The target was alpha-D-glucose 1-phosphate phosphatase YihX from Halomonadaceae.

Target sequence: MVQQEILLFDVGGVLADWDGITPLVNLTQGRLSREEARRFWLEFTPLAPFETGKASATGFLEAAVEALSLDMTPEAFGQHFAGWVSGLYPGTLEMLERIDPRFYRAILSNNNPLHWVVIQRTGLEAYFDALFLSHEIGYRKPDPRAWQHVLKALSCNAGQITFLDDNPECVDAARALGMHAHLVKGREALEACLEKEGYLLS

Starting minibinder sequence: MYEEMIRMTLEEFRAKFDAVKKEYPDLDDDQAAEQLKNILFGASENYPSNDPEERARKREAARRFRKLRSIVLS

The two are predicted to dock like this:
Amino acid sequence: MVQQEILLFDVGGVLADWDGITPLVNLTQGRLSREEARRFWLEFTPLAPFETGKASATGFLEAAVEALSLDMTPEAFGQHFAGWVSGLYPGTLEMLERIDPRFYRAILSNNNPLHWVVIQRTGLEAYFDALFLSHEIGYRKPDPRAWQHVLKALSCNAGQITFLDDNPECVDAARALGMHAHLVKGREALEACLEKEGYLLS
Amino acid sequence: MYEEMIRMTLEEFRAKFDAVKKEYPDLDDDQAAEQLKNILFGASENYPSNDPEERARKREAARRFRKLRSIVLS
Repeated sequence: MVQQEILLFDVGGVLADWDGITPLVNLTQGRLSREEARRFWLEFTPLAPFETGKASATGFLEAAVEALSLDMTPEAFGQHFAGWVSGLYPGTLEMLERIDPRFYRAILSNNNPLHWVVIQRTGLEAYFDALFLSHEIGYRKPDPRAWQHVLKALSCNAGQITFLDDNPECVDAARALGMHAHLVKGREALEACLEKEGYLLS
Repeated sequence: MYEEMIRMTLEEFRAKFDAVKKEYPDLDDDQAAEQLKNILFGASENYPSNDPEERARKREAARRFRKLRSIVLS
């Protein structure tokens, strides 16, 4: 029996263009530097429960407005936050059509209900065989349980997976579990990687 | 099977959408479209295929559904 090969894709920075740093700096009108914005997300403890489906969007937005001392309602911040997803990189869906249909294709993404709604409107979902979203599965990368969930759900071994992510820590974590993994950022790098590794039709 | 969805005309899709709206009058258009999707894809959603051709047909059907939905809900 031919062993099925699985392509496992990140979304942010790989398929979809989004950024949580520059928009936050802009939202605070420069009160936070880029480094302070980065540190905020690293240290903002309500983020993990929100990204793993353990906390509501309302609770997350209220905590963020308070922690950042924003002069706006949680609802208004939520509209900004959702807008930090710009959509898919141009050409992404056309590239996905070129993937050899023999390969199983899945998403593993740290996500949340506010951003995922935006991604759904792009039609991305219809190009994959399975979706593993942190707010639905209860684990986020680089927690090894995120990938272990995928292995269990697909009844596969790590060696069957090629993982594609723009985050070096996530690439390293996947490799430590025995997966093949590539560091890629943006559609052009992703496409070049898929072509080099033989995953695209002519 | 997915072939019916892949080959579905706009007129056939609209008729099925309207039938869902009649059967479930409390659903808004987005909810009715989701209900229609569940009707058309529900049985196949419960049995993941190991057959690459069947997976490809399911993806094509899903894209066709999205296209027709977009036109009807415009």

All structures, and every gain, loss or retention of binding, were computed rather than measured.

## Variant 1: position 50

For asparagine 50 to tyrosine, the model predicted impaired binding. Asn50, in a binder loop, had only grazed target Gln4, and with tyrosine the binder could not be placed reliably. So slight a contact did not explain the loss. The starting sequence remained the working design.

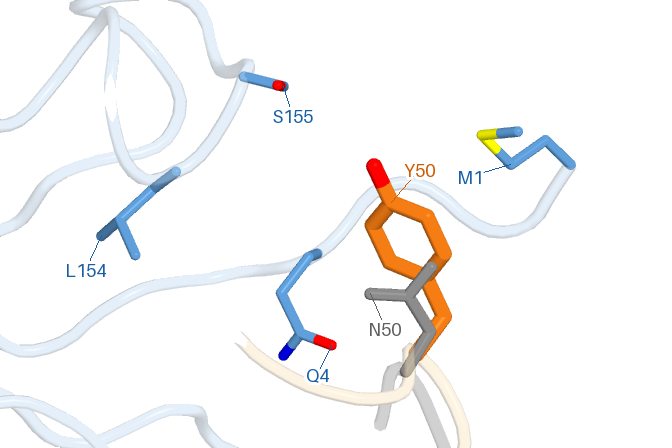
Asparagine 50 to tyrosine, with the old side chain in gray, the new one in orange, and target Met1, Gln4, Leu154 and Ser155 in blue. The close-ups each come from a single predicted structure, whose polar contacts are dashed; only those that persist from model to model count as bonds in the text.

## Variant 2: positions 47 and 63

In the variant combining tyrosine 47 to asparagine with arginine 63 to lysine, the predicted interaction was strengthened. Loop position 47 made no consistent target contact with either residue. In binder helix 4, Lys63 kept the arginine's salt bridge to target Glu97 and its contact with Tyr127, while trading packing on Ala126 for packing on Glu97. Neither replacement could be credited alone, and both entered the working design.

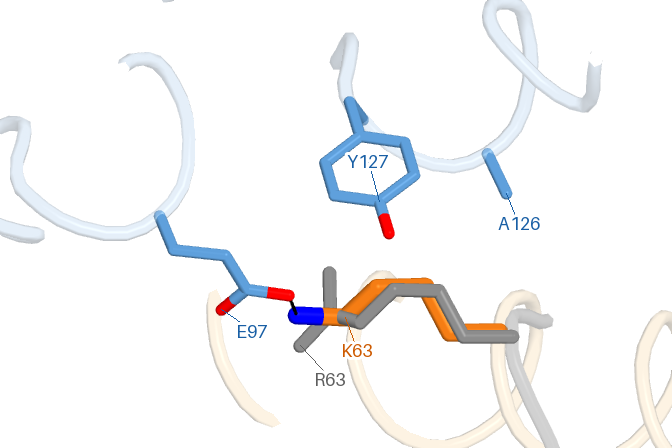
Arginine 63 to lysine, with target Glu97, Ala126 and Tyr127.

## Variant 3: position 55

With arginine 55 to serine, predicted affinity was greatly diminished versus the working design. From helix 4, Arg55 had formed a salt bridge with target Asp129, hydrogen-bonded to the Arg102 backbone and rested against Tyr104. The variant had no dependable bound position, probably because serine was too short to reach these partners. Arg55 was kept.

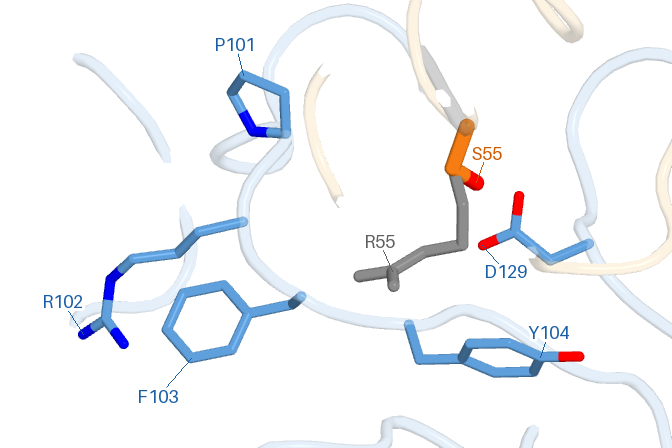
Arginine 55 to serine, overlaid on the earlier design's pose, with target Arg102, Tyr104 and Asp129.

## Variant 4: positions 63 and 66

Together, lysine 63 to serine and arginine 66 to lysine made for a much worse predicted binder. In helix 4, Lys63 had engaged target Glu97 and Tyr127, while Arg66 had hydrogen-bonded to the backbone of target Arg121 and touched Gly123. The new complex was too uncertain to interpret, and the loss could not be assigned to either replacement. Both were dropped.

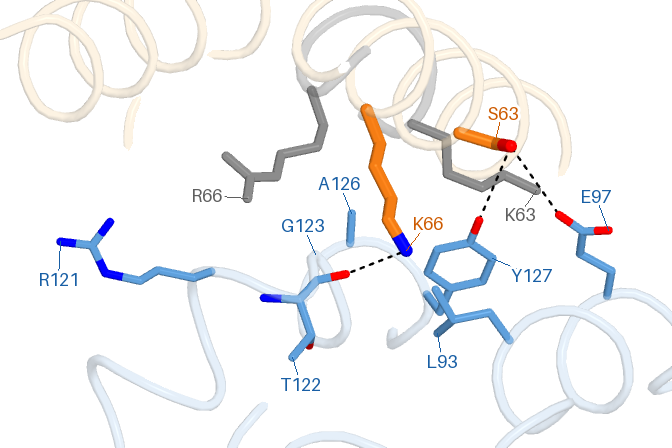
Lysine 63 to serine and arginine 66 to lysine, with target Glu97, Arg121, Gly123 and Tyr127.

## Variant 5: position 45

Modelled binding after glutamate 45 to arginine was far better than that of the working design. Glu45, in the binder loop, had lacked a stable partner. Arg45 formed salt bridges with target Glu125 and Glu136, lay against Leu131 and made a backbone-to-backbone hydrogen bond with it. The charge reversal likely suited this acidic patch.

Nearby, binder Asn46 gained contact with target Phe132, and the backbone of binder Asn47 bonded to target Tyr104 and the Asp129 backbone. Binder Pro48 lost its contact with target Tyr104. Arg45 was carried forward.

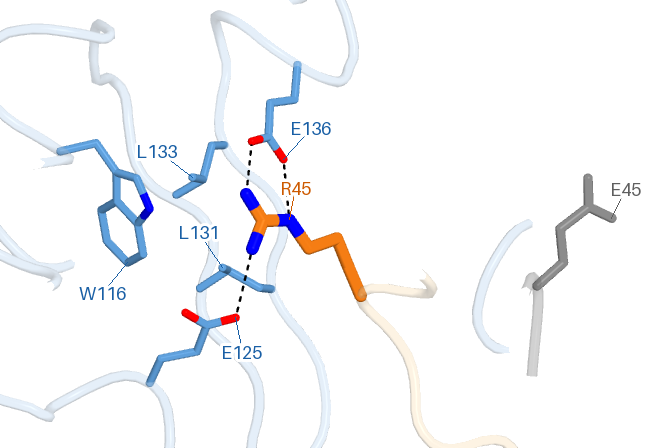
Glutamate 45 to arginine, with the old binder overlaid on the new pose beside target Glu125, Leu131 and Glu136.

## Variant 6: position 47

For asparagine 47 to methionine, the model predicted severely impaired binding. Met47 preserved the backbone hydrogen bonds to target Tyr104 and Asp129. However, binder Arg45 lost its backbone bond to target Leu131, which bonded to binder Asn46 instead, and binder Lys63 stopped packing against target Glu97. Methionine may have disturbed the loop's shape, though its own contacts did not explain the loss. Asn47 stayed.

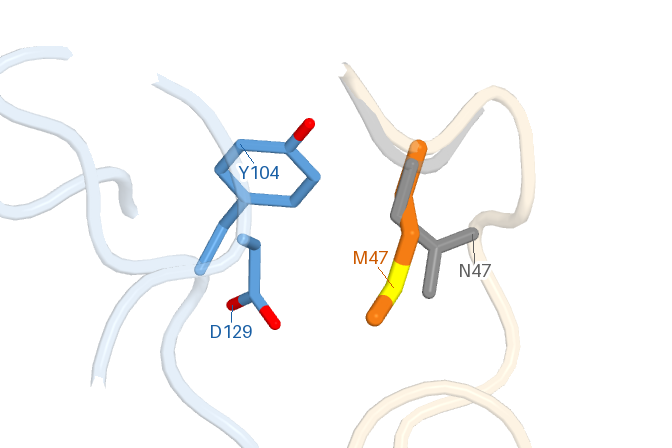
Asparagine 47 to methionine, with target Tyr104 and Asp129.

## Variant 7: position 46

In the asparagine 46 to valine variant, the computed interaction was strengthened. Both loop residues lay against target Ala130 and Phe132, a nonpolar surface that presumably suited valine better than a polar amide. Binder Asp30 also gained packing against target Val117, as did binder Lys37 against target Glu125. Val46 joined the working design.

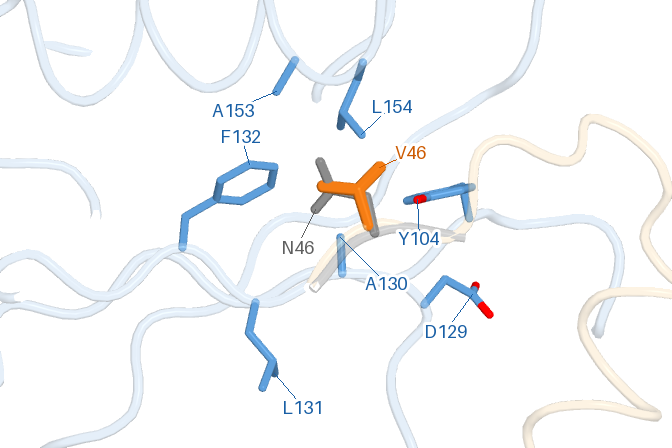
Asparagine 46 to valine, with target Ala130, Leu131 and Phe132.

## Variant 8: position 59

With arginine 59 to leucine, expected affinity fell far below that of the working design. Arg59, in helix 4, had formed a salt bridge with target Asp129 and packed against Tyr127, Phe128 and the like-charged Arg105. Leucine touched only Tyr127, and binder positions 30, 37 and 46 also lost packing. Its shorter reach and lack of a polar group for Asp129 plausibly outweighed any relief from repulsion. Arg59 was retained.

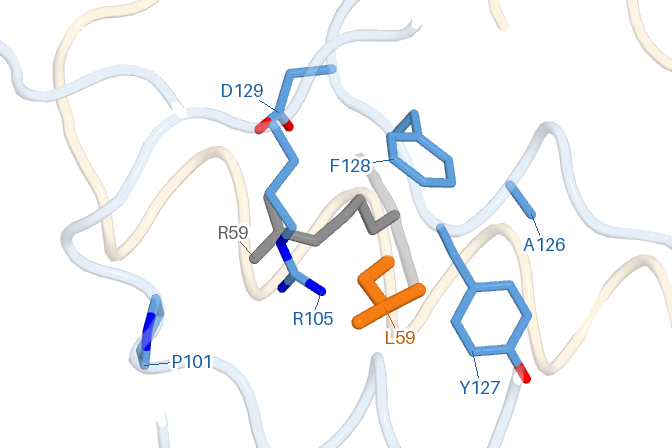
Arginine 59 to leucine, with target Arg105, Tyr127, Phe128 and Asp129.

## Variant 9: positions 34 and 69

Against the target, glutamate 34 to serine plus arginine 69 to aspartate made for a far worse binder in the model. In helix 3, Glu34 had hydrogen-bonded to target Gln120, which serine only brushed. In helix 4, Asp69 lost the arginine's marginal contact with target Arg121. Binder Lys37 also lost its salt bridge to target Glu125, although binder Asn38 gained a hydrogen bond to target Glu136. The lost polar contacts may have mattered, but the replacements were not tested separately. Neither was kept.

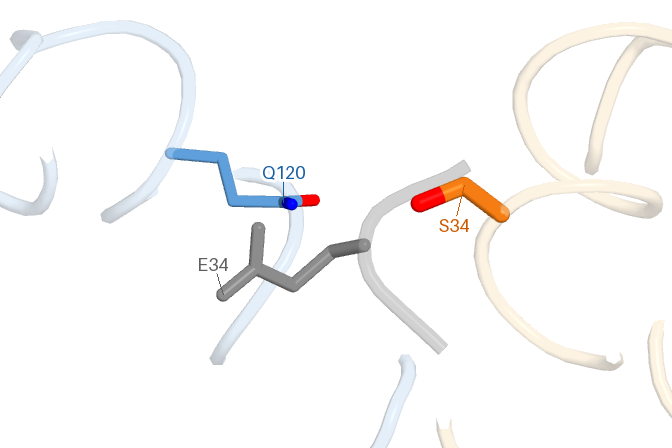
Glutamate 34 to serine, with the old binder overlaid on the new pose beside target Gln120.

## Variant 10: position 55

Predicted binding after arginine 55 to proline was much worse than that of the working design. Arg55 had linked target Gln4, Tyr104, Asp129 and the backbones of Pro101 and Arg102. No reliable complex emerged with proline, which probably removed that network and may also have strained helix 4. The replacement was discarded.

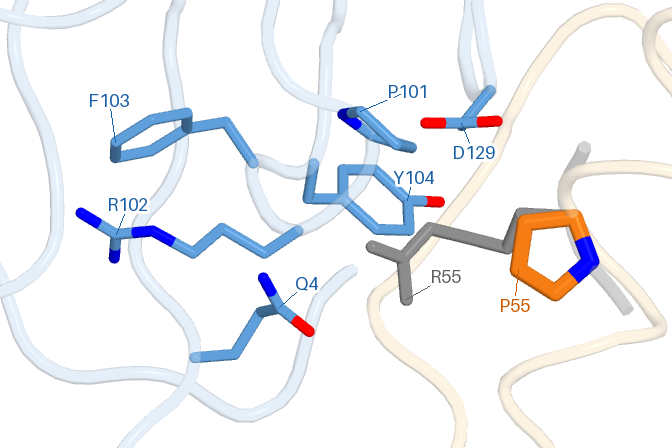
Arginine 55 to proline, overlaid on the earlier design's pose, with target Gln4, Pro101, Arg102, Tyr104 and Asp129.

## Variant 11: position 47

Model output for asparagine 47 to threonine indicated impaired binding. Thr47 kept the loop's contacts with target Tyr104 and Asp129 and added a hydrogen bond to the Asp129 backbone, so local contacts did not account for the decline. Farther away, binder Asp30 and Lys37 lost packing against target Val117 and Glu125, respectively. Asn47 again stayed.

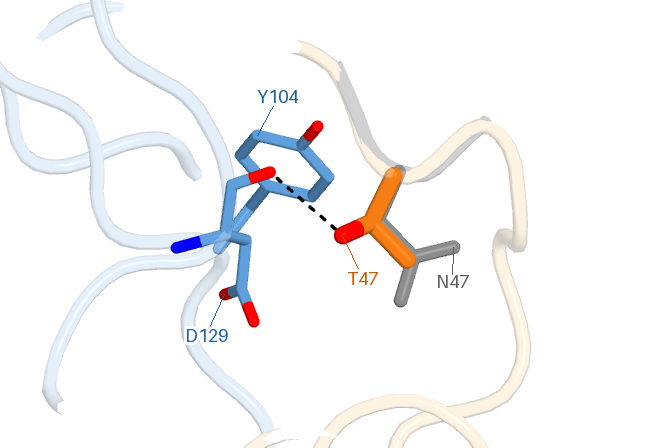
Asparagine 47 to threonine, with target Tyr104 and Asp129.

## Variant 12: positions 30 and 63

In the variant with aspartate 30 to threonine and lysine 63 to leucine, the modelled interaction was weakened. Asp30, in helix 3, had touched target Val117 and formed a salt bridge with Arg121, whereas threonine made no lasting contact. Leu63 lay against target Ala126 and Tyr127 but gave up the salt bridge to Glu97. Either replacement could have contributed, and neither was adopted.

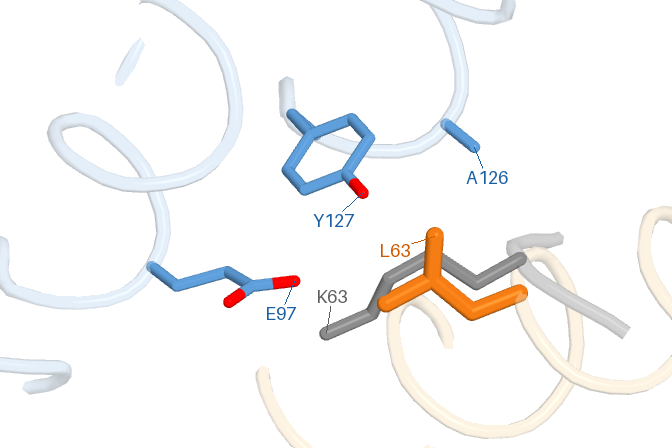
Lysine 63 to leucine, with target Glu97, Ala126 and Tyr127.

## Variant 13: position 66

With arginine 66 to phenylalanine, predicted affinity improved over the working design. Arg66 had touched target Gly123 and, in this design, hydrogen-bonded to the Thr122 backbone. The ring instead covered target Gly123, Glu125 and Ala126, and this broader packing apparently outweighed the lost bond. Binder Lys63 gained contact with target Ala126, while binder Lys37 lost packing against target Glu125. Phe66 was carried forward.

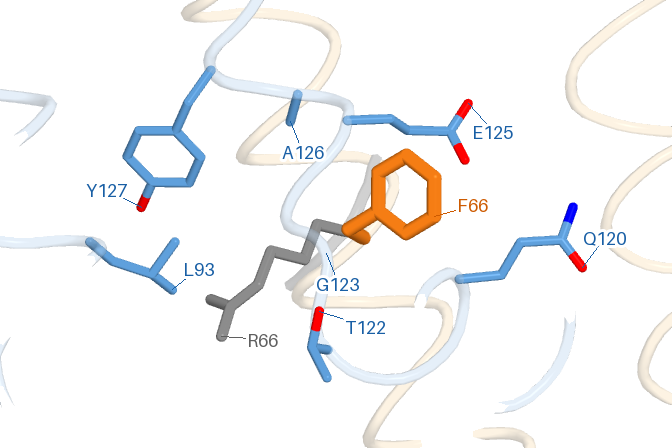
Arginine 66 to phenylalanine, with target Thr122, Gly123, Glu125 and Ala126.

## Variant 14: position 63

Lysine 63 to methionine made for an essentially unchanged binder in the predictions. Methionine kept the contact with target Tyr127 but lost those with Ala126 and Glu97, including the salt bridge. This suggested that the charge pair was dispensable in this design. The working design kept Lys63.

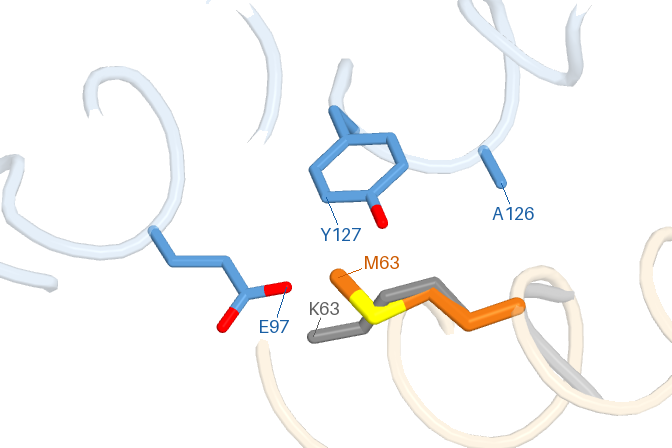
Lysine 63 to methionine, with target Glu97, Ala126 and Tyr127.

## Variant 15: position 30

Computed binding after aspartate 30 to glutamate was on par with that of the working design. The longer acid preserved the contact with target Val117 and the salt bridge to Arg121, adding some packing against the latter. Either length seemed to serve, and Asp30 remained.

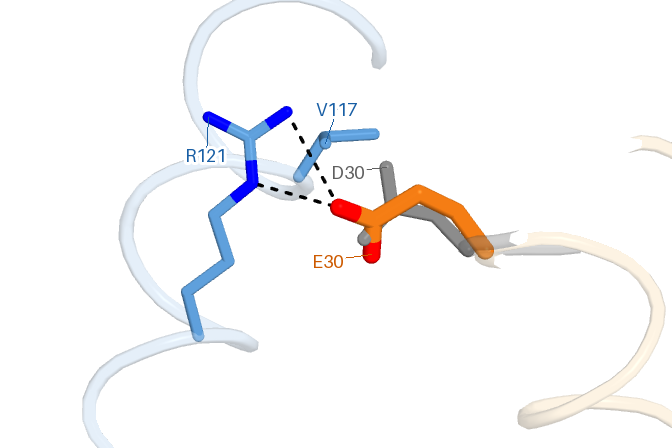
Aspartate 30 to glutamate, with target Val117 and Arg121.

## Variant 16: position 59

For arginine 59 to tryptophan, the model predicted roughly unaltered binding. Tryptophan exchanged the salt bridge to target Asp129 for a hydrogen bond, stayed against Arg105, and packed against Pro101 and Asp129 in place of Tyr127 and Phe128. Binder Arg55 lost its bond to target Gln4, and binder Lys63 its contact with target Ala126. A large hydrogen-bond donor could apparently substitute for arginine where leucine could not. Arg59 was retained.

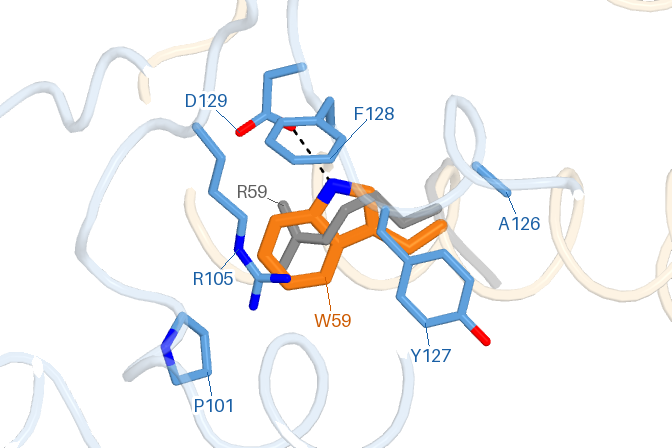
Arginine 59 to tryptophan, with target Pro101, Arg105, Tyr127, Phe128 and Asp129.

## Final design

The best design carried glutamate 45 to arginine, asparagine 46 to valine, tyrosine 47 to asparagine, arginine 63 to lysine and arginine 66 to phenylalanine. It was predicted to bind far better than the start, with a confidently modelled interface.

Final sequence: MYEEMIRMTLEEFRAKFDAVKKEYPDLDDDQAAEQLKNILFGASRVNPSNDPEERARKREAAKRFFKLRSIVLS

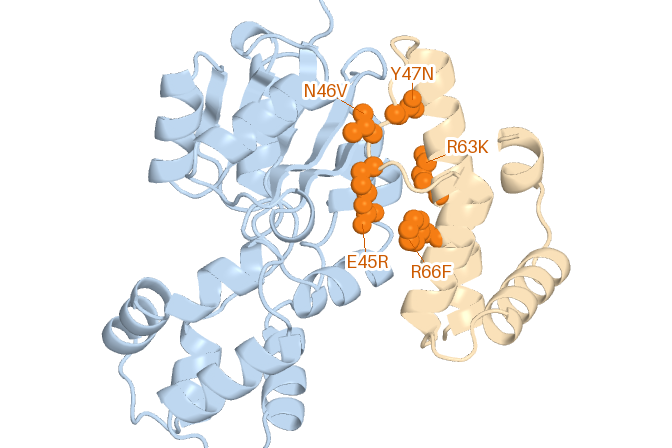
The whole final complex, with the target in pale blue, the binder in pale orange and side chains that differ from the start as orange spheres.

## What the predictions favored

In the binder loop, the predictions favored arginine at 45 for target Glu125 and Glu136, nonpolar valine at 46 against target Phe132, and asparagine at 47. Methionine and threonine at 47 fared worse despite keeping that position's backbone bonds.

In helix 4, they favored arginine at 55 and a large hydrogen-bond donor, arginine or tryptophan, at 59, with both positions engaging target Asp129. Phenylalanine was preferred to arginine at 66, while 63 accepted a long lysine or methionine against target Tyr127. In helix 3, either acid at 30 paired with target Arg121. Binder Glu34 and Lys37 supplied polar contacts whose individual value was not isolated.

The clearest things to avoid were glutamate at 45, methionine at 47, serine or proline at 55, and leucine at 59. Tyrosine at 50 was also disfavored, even at the edge of the interface.